Q: What is the target, and where does the binder sit?

A: It is a MerR family transcriptional regulator from Dehalococcoides mccartyi, possibly just one domain. A nanobody covers a helical patch and the adjoining loops and strands. All structures and binding effects here are model predictions, and experiments might show something different.

Q: The target sequence is: MSSEKTGEQEKTRGPNNFTMAIAVKLTGVDPYRIRKYEEGGLLTPERTEGHQRLFSEKDIEIIKQAAKLEDEGINVEGIKAILAMRRGERK

The starting nanobody is: QVQLVQSGGGLVQAGGSLRLSCAASVRISSFWAMGWYRQAPGKQRELVADIYTDGSTNYADSGKGRFTISRDNAKNTVYLQMNRLKPEDTAVYYCHAQSEYDDDQIAWGQGTQVTVSS

The two are predicted to dock like this:
Amino acid sequence: MSSEKTGEQEKTRGPNNFTMAIAVKLTGVDPYRIRKYEEGGLLTPERTEGHQRLFSEKDIEIIKQAAKLEDEGINVEGIKAILAMRRGERK
Amino acid sequence: QVQLVQSGGGLVQAGGSLRLSCAASVRISSFWAMGWYRQAPGKQRELVADIYTDGSTNYADSGKGRFTISRDNAKNTVYLQMNRLKPEDTAVYYCHAQSEYDDDQIAWGQGTQVTVSS
Repeated sequence: MSSEKTGEQEKTRGPNNFTMAIAVKLTGVDPYRIRKYEEGGLLTPERTEGHQRLFSEKDIEIIKQAAKLEDEGINVEGIKAILAMRRGERK
Repeated sequence: QVQLVQSGGGLVQAGGSLRLSCAASVRISSFWAMGWYRQAPGKQRELVADIYTDGSTNYADSGKGRFTISRDNAKNTVYLQMNRLKPEDTAVYYCHAQSEYDDDQIAWGQGTQVTVSS
């Protein structure tokens, strides 16, 4: 199956098919901030054999939410805790 | 192996202009992104402006309307024109370049001081 998103498929949700360049375009968040979020453990994109990051749709949403919270003055550790609570992962 | 050599910083009065240059040791078409970050003492490095392969740009709000990023592929150089400078623009400015082939590697320039006096 192609990684193409046209005509949504039930077999795989959120394939990892966005490069850093596309992630920047989709989110408006600069690559330095995106790397900081990965280093802080907010997302774990897959890698190509050439070490390029491949972001999923879920990763894109995480980047958008993280950037908004960071713009509000919350550090990466606080962002991680907030996003985990939103997903129901922390009690 | 990529080297970025910066020039054009210095001291300027508020309201003045500076043009920063960043010359690359390889063709700049090798990079999907080039641009400028800045860092003031005690602060985190922050985006100033990026330019991408398709010619689109991304400007931080702090410089939007005053700063213009451009590139000259023939000279392997990216420029940041900074107009109507404010004391808040005082920082070390770092150019950067990022390759599609290994996006764990960011090439950084040596940094250039920009000081805006009131």

With each chain numbered sequentially, rather than by an antibody scheme, which residues form the site?

A: The target offers nonpolar Met20, Ala21, Val24 and Pro31, with Asp30, Tyr32 and Lys25 nearby, and a basic stretch containing Arg35, Arg47 and Arg53. Substitutions are always in the nanobody, and each design is compared with the parent sequence, the best so far.

Q: What does Asp50→Ser/Tyr52→Trp/Asp104→Leu do?

A: In CDR2, Asp50 grazes target Asp30 and Pro31, and Tyr52 rests on target Val24. In CDR3, Asp104 forms salt bridges with target Arg47 and Arg53. The design is predicted to weaken binding greatly, with no reliable pose. Leucine cannot pair with arginines, and tryptophan may be too bulky.

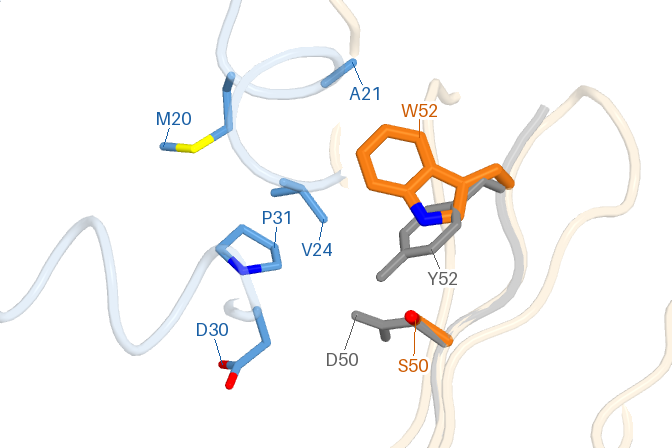
Tyr52→Trp and Asp50→Ser on the parent pose near target Val24, Asp30 and Pro31, with old side chains gray, new ones orange and target residues blue. In every panel, a dashed line is a polar contact in that particular model; the text counts only contacts that most of the models share.

Q: And Asn58→Lys/Glu100→Asp/Asp104→Glu?

A: CDR2's Asn58 brushes target Gly28 and Asp30, the backbone of CDR3's Glu100 hydrogen-bonds to target Gln52, and Asp104 pairs with the two arginines. Predicted binding is essentially unchanged, so the parent stays. Lys58 bonds to the target's Gly28 backbone, Asp100 keeps the Gln52 bond, and Glu104 pairs with target Arg47 while its backbone bonds to Arg35. Conserving both negative charges probably preserves the match.

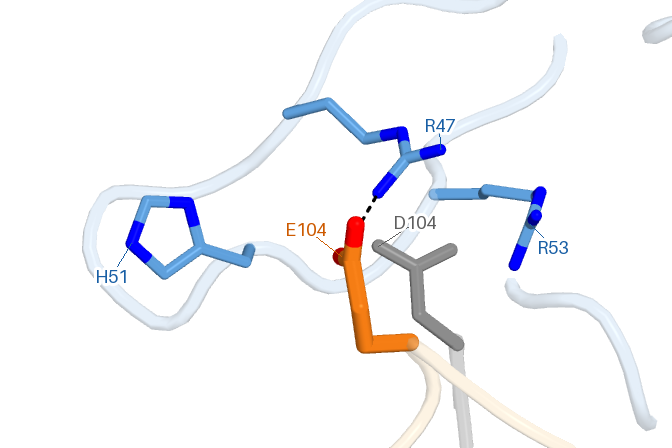
Asp104→Glu near target Arg47, His51 and Arg53.

Q: What about Asp50→Tyr/Gln98→Tyr/Asp103→Leu?

A: Asp50 makes only light contact. In CDR3, Gln98 lies against target Pro31 and bonds to Arg35, while Asp103 engages target Arg35, Gln52 and Arg53, the last through a salt bridge. Binding is predicted to weaken, and the pose is uncertain. Lost charge pairing or crowding by two tyrosines could be responsible.

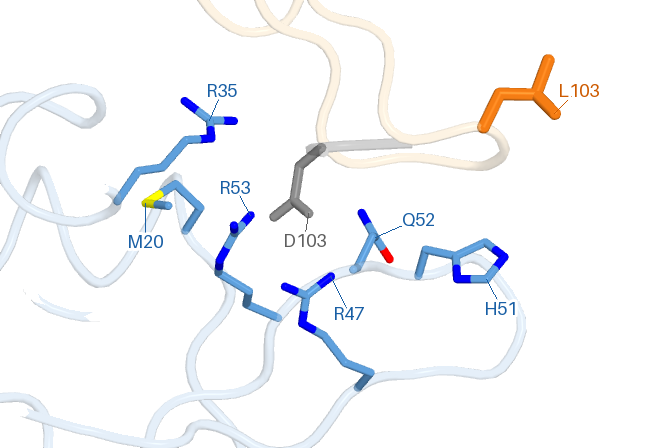
Asp103→Leu on the parent pose near target Arg35, Gln52 and Arg53.

Q: How does Asp103→Leu/Asp104→Asn/Ile106→Met fare?

A: Both aspartates pair with target Arg53, and CDR3's Ile106 leans on target Arg35. A large weakening is predicted, without a dependable pose. Removing two negative charges opposite a cluster of arginines is the likeliest cause.

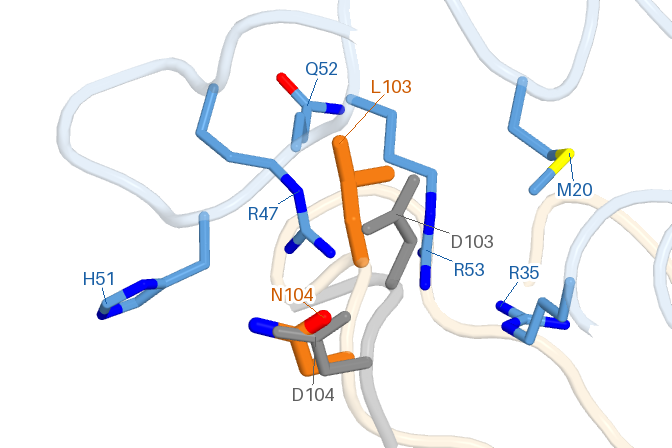
Asp103→Leu and Asp104→Asn on the parent pose near target Arg35, Arg47 and Arg53.

Q: What happens with Asp50→Ser/Tyr101→Gly/Asp104→Glu?

A: Asp50 sits by target Asp30, CDR3's Tyr101 has no consistent contact, and Asp104 bridges target Arg47 and Arg53. This design is predicted to strengthen binding and becomes the parent sequence. Ser50 has no lasting contact, Gly101 skims target Gln52, and Glu104 pairs with target Arg53. Binder His96 now bonds to target Arg35 and Asp102 meets target Gly50, while Glu100 and Asp103 lose contacts. Serine may relieve repulsion from target Asp30 and glycine may let CDR3 resettle, but neither effect is isolated.

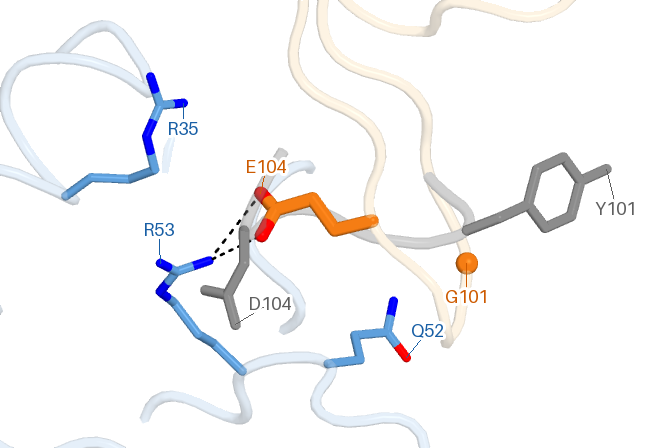
Asp104→Glu and Tyr101→Gly near target Arg35, Gln52 and Arg53, with the old binder overlaid on the new pose.

Q: What follows from Trp32→Arg/Asn58→Gln/Asp102→Gln?

A: CDR1's Trp32 covers target Met20, Ala21, Val24 and Pro31. Asn58 now bonds to the target's Gly28 backbone, and Asp102 rests against its Gly50. Predicted binding weakens sharply, and no clear pose emerges. A charged arginine probably suits that nonpolar patch poorly.

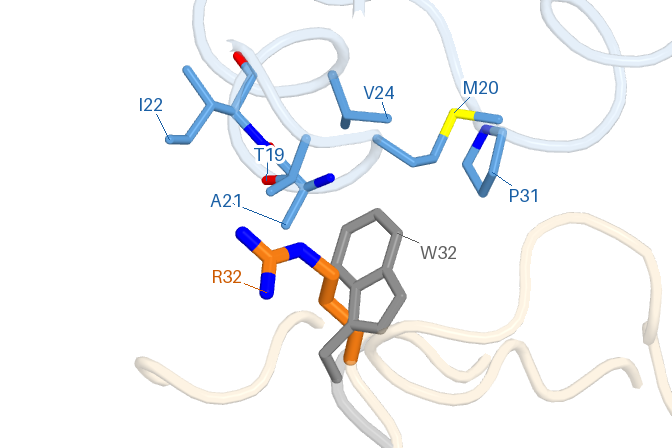
Trp32→Arg on the parent pose near target Met20, Ala21, Val24 and Pro31.

Q: And Trp32→Glu/Gln98→Pro/Gly101→Tyr?

A: Trp32 covers the nonpolar patch, Gln98 touches target Pro31 and Arg35, and Gly101 skims target Gln52. The combination is predicted to weaken binding severely, leaving the pose unresolved. Burying a negative charge is probably costly too, and proline and the loss of glycine may constrain CDR3.

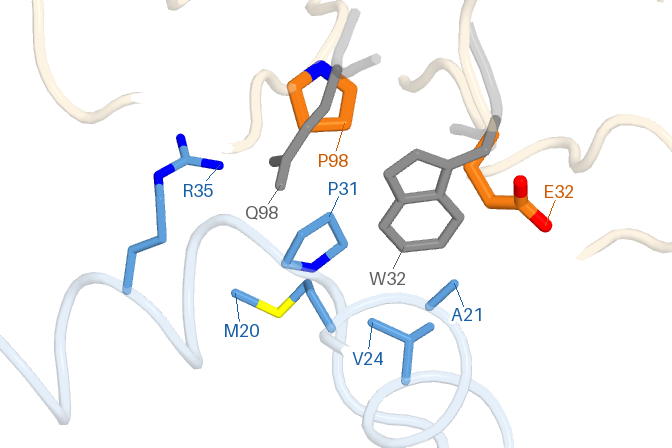
Trp32→Glu and Gln98→Pro on the parent pose near target Met20, Pro31 and Arg35.

Q: What does Ala33→Gly/Tyr52→Phe/Asp103→Trp bring?

A: CDR1's Ala33 grazes target Pro31, Tyr52 lies on target Val24, and Asp103 now only brushes target Gly50. Much weaker binding is predicted. The nanobody shifts, none of the new residues holds a contact, and Asn58 and Asp102 lose theirs. Swapping an acid for a bulky ring may disturb CDR3, though the contacts single out no cause.

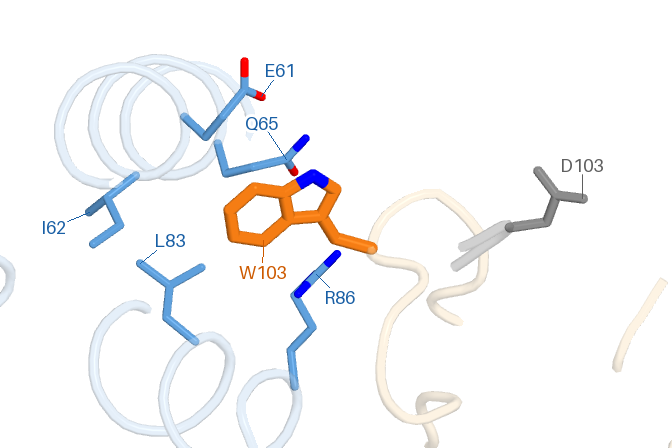
Asp103→Trp with target Glu61, Ile62, Gln65, Leu83 and Arg86, and the old binder overlaid on the new pose.

Q: How about Gln98→His/Asp103→Tyr/Ile106→Pro?

A: Gln98 and Ile106 both meet target Arg35, and Asp103 is close to target Gly50. These substitutions are predicted to weaken binding greatly, with no trustworthy pose. Proline removes a backbone hydrogen-bond donor and may distort CDR3, which also loses an acid.

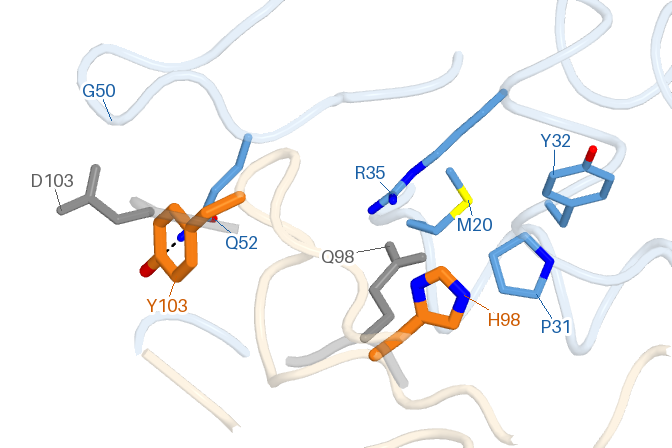
Gln98→His and Asp103→Tyr near target Pro31, Arg35 and Gly50.

Q: What is expected of Asp54→Asn/His96→Phe/Gly101→Leu?

A: CDR2's Asp54 forms a salt bridge with target Lys25, His96 in CDR3 bonds to target Arg35, and Gly101 lies by target Gln52. The prediction is a steep weakening of binding and an uncertain pose. Asparagine lacks the charge for the bridge, and phenylalanine cannot make that hydrogen bond, so both may contribute.

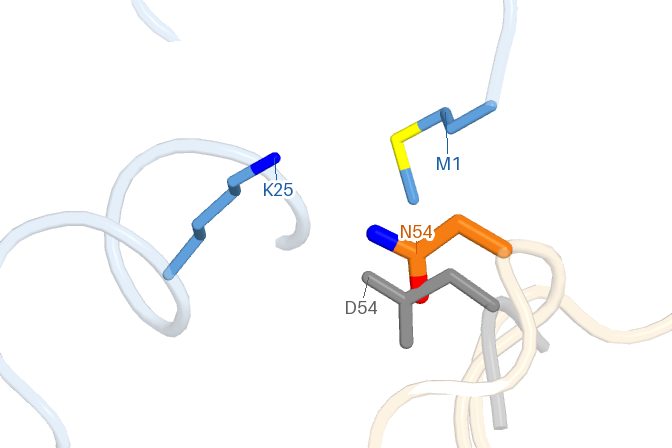
Asp54→Asn with target Met1 and Lys25.

Q: And Tyr52→Glu/Asp103→Gly/Ile106→Leu?

A: The outgoing residues touch target Val24, Gly50 and Arg35, respectively. Binding is predicted to weaken substantially, and the nanobody cannot be placed with confidence. Glutamate plausibly fits badly beside the target's nonpolar Val24 and acidic Asp30.

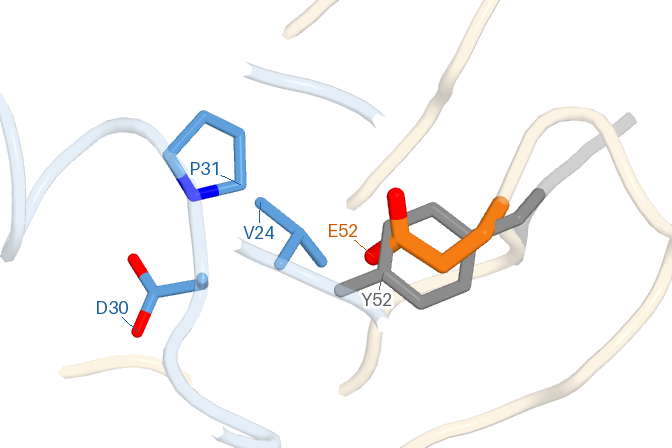
Tyr52→Glu on the parent pose near target Val24, Asp30 and Pro31.

Q: What does Asp102→Asn/Asp103→His/Ile106→Glu change?

A: Both aspartates lie at target Gly50, and Ile106 rests on target Arg35. The design is predicted to weaken binding. Glu106 adds a salt bridge to that arginine, but Asn102 and His103 only graze the target, and Asn58 loses its bond. One new ion pair apparently does not offset the other changes.

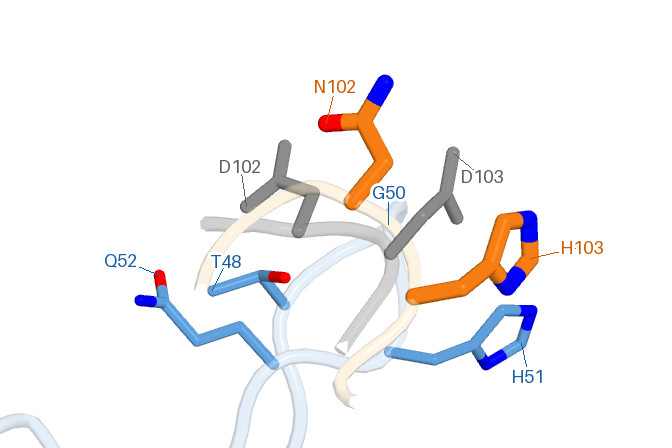
Asp102→Asn and Asp103→His near target Gly50, His51 and Gln52.

Q: What about Tyr52→Ile/Asn58→Gln/Ile106→Val?

A: The parent residues contact target Val24, the Gly28 backbone and Arg35, in that order. A large weakening of binding is predicted. Gln58 and Val106 keep their partners, but Ile52 meets target Lys25 instead, and Gln98 and Asp102 lose packing. CDR3 gains salt bridges, so the contacts explain this only partly; the missing tyrosine ring may matter.

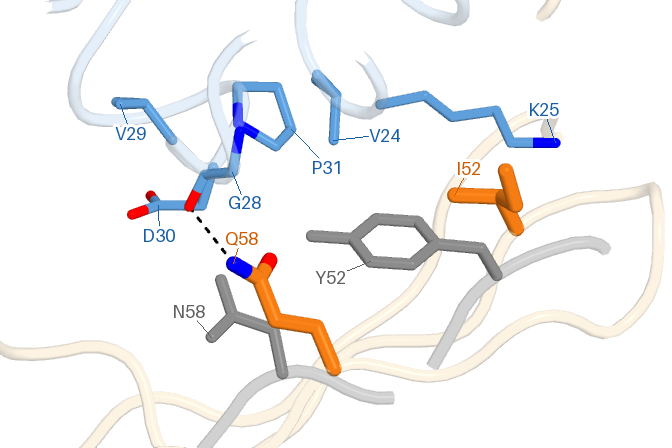
Asn58→Gln and Tyr52→Ile near target Val24, Lys25 and Gly28.

Q: How does Asn58→Lys/Gly101→Asp/Ile106→Asp turn out?

A: Asn58 bonds to target Gly28, Gly101 skims target Gln52, and Ile106 leans on target Arg35. Predicted binding weakens. Lys58 keeps the bond, Asp101 still makes little contact, and Asp106 pairs with the arginine. Binder Glu100 and Asp103 gain contacts while His96 and Asp102 lose theirs, suggesting a less favorable arrangement of CDR3.

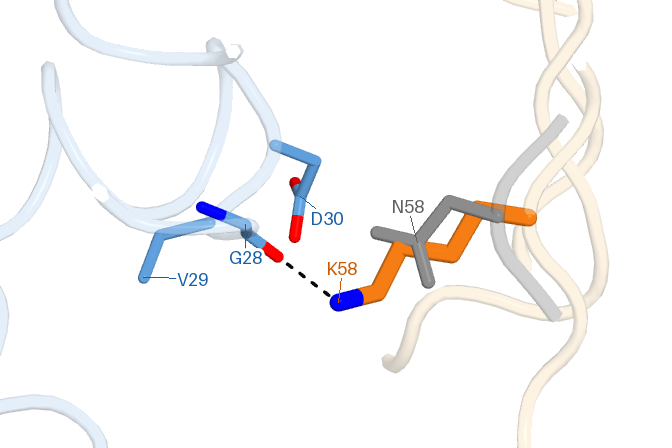
Asn58→Lys near target Gly28, Val29 and Asp30.

Q: And Trp32→Leu/Gln98→Phe/Ile106→Asp?

A: Trp32 spans the nonpolar patch, Gln98 touches target Pro31 and Arg35, and Ile106 lies along that arginine. Together, the substitutions are predicted to weaken binding. Leu32 reaches only target Met20, Phe98 covers target Met20 and Pro31, and Asp106 pairs with target Arg35. Further salt bridges appear, but His96 loses its bond and framework Arg45 leaves target Tyr32. Lost packing may outweigh the added charge pairing.

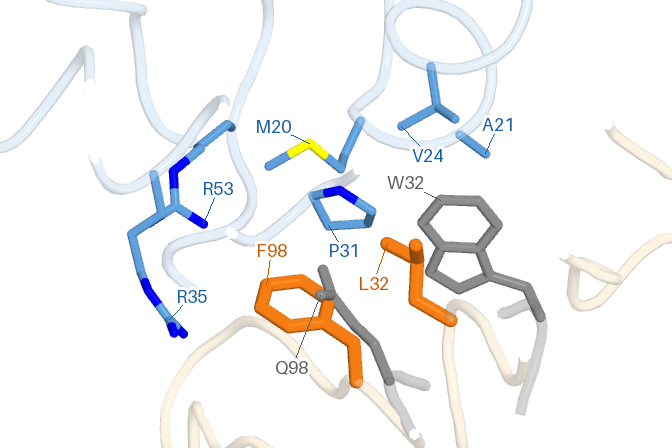
Trp32→Leu and Gln98→Phe near target Met20, Pro31 and Arg35.

Q: What comes of Asn58→Lys/Gln98→Val/Ile106→Asp?

A: Asn58 holds the target's Gly28 backbone, while Gln98 and Ile106 share its Arg35. Binding is predicted to weaken dramatically, with no settled pose. Valine cannot replace glutamine's hydrogen bond and may be too short to compensate through packing.

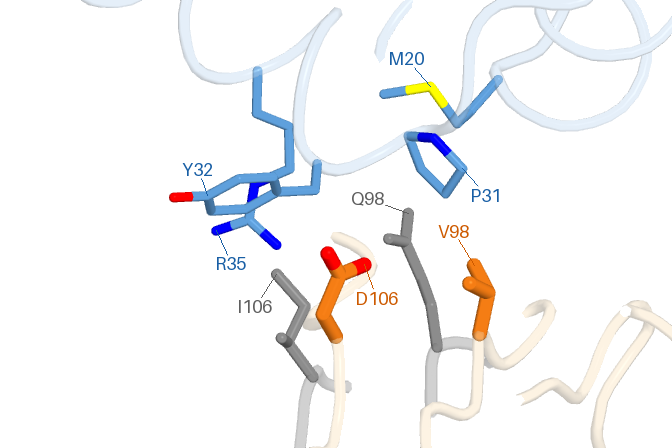
Gln98→Val and Ile106→Asp near target Pro31, Tyr32 and Arg35.

Q: What happens with Trp32→Leu/Gln98→Phe/Glu100→Asp?

A: Trp32 covers the nonpolar patch, Gln98 meets target Pro31 and Arg35, and Glu100 has no stable partner. The design is predicted to strengthen binding, making it the new parent sequence. Leu32 contacts target Met20, Ala21 and Pro31, and Phe98 contacts target Met20, Pro31 and Arg35. Asp100 rests on target Gln52 and grips Arg53 by both backbone and side chain. Ser50 and Tyr52 gain bonds to target Asp30, although His96's bond and some framework packing disappear.

The smaller leucine may make room for phenylalanine. The same pair fares poorly alongside Ile106→Asp, so keeping Ile106, gaining Asp100, or both, appears important.

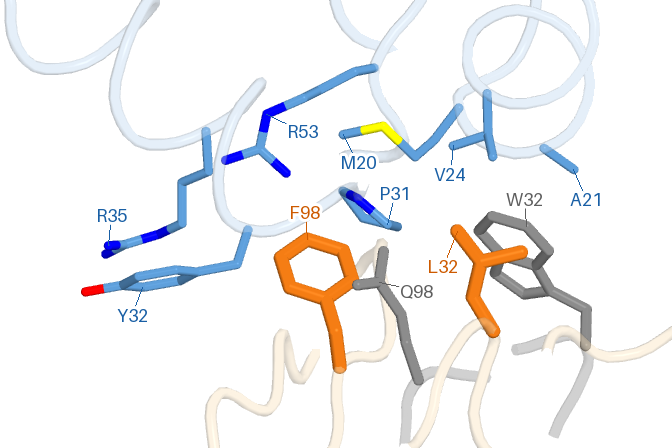
Trp32→Leu and Gln98→Phe near target Met20, Pro31 and Arg35.

Q: And Asn58→His/Gly101→Tyr/Glu104→Gln?

A: Asn58 bonds to target Gly28, Gly101 brushes target Gly50, His51 and Gln52, and Glu104 bridges target Arg35 and Arg53. Far weaker binding is predicted, without a reliable pose. Glutamine keeps glutamate's shape but lacks the charge for those bridges, and tyrosine may hinder the loop.

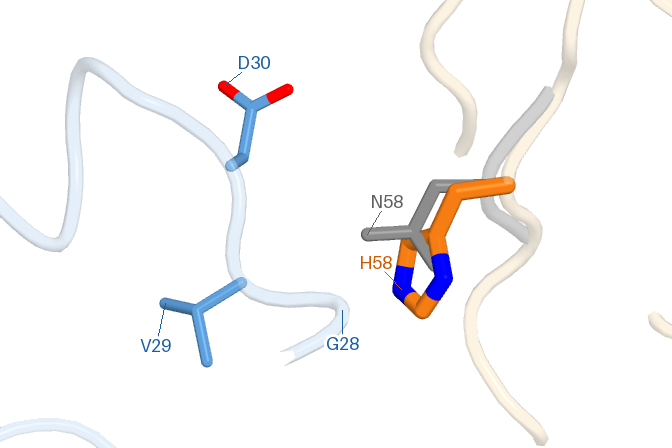
Asn58→His on the parent pose near target Gly28, Val29 and Asp30.

Q: Which design is best overall?

A: The one carrying Trp32→Leu/Asp50→Ser/Gln98→Phe/Glu100→Asp/Tyr101→Gly/Asp104→Glu. It is predicted to bind much more strongly than the starting nanobody, with moderate confidence in the interface.

Its sequence is: QVQLVQSGGGLVQAGGSLRLSCAASVRISSFLAMGWYRQAPGKQRELVASIYTDGSTNYADSGKGRFTISRDNAKNTVYLQMNRLKPEDTAVYYCHAFSDGDDEQIAWGQGTQVTVSS

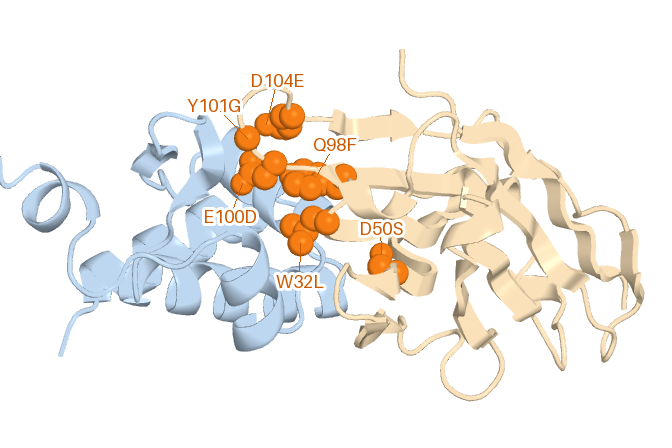
The final complex, with the target pale blue, the binder pale orange and side chains that differ from the start as orange spheres.

Q: What does this target want from a binder?

A: The predictions favor nonpolar side chains over target Met20 and Pro31, here Leu32 and Phe98, with Ile106 against target Tyr32 and Arg35. Around target Asp30, they favor neutral hydrogen-bond donors: Ser50, Tyr52 and framework Tyr37, with Tyr52 also covering target Val24. Asp54 pairs with target Lys25, and Asn58 bonds to the target's Gly28 backbone.

They also favor an acidic CDR3, with Asp100 facing target Arg53, Glu104 between target Arg35 and Arg53, Asp102 at the target's Gly50 loop, and a flexible Gly101.

The changes to avoid are a charge at binder position 32, proline in CDR3, loss of the acids at 102 to 104, and replacement of Tyr52, Gly101 or Ile106, even when that adds a salt bridge. Because substitutions always come in groups, these preferences are inferences from combinations.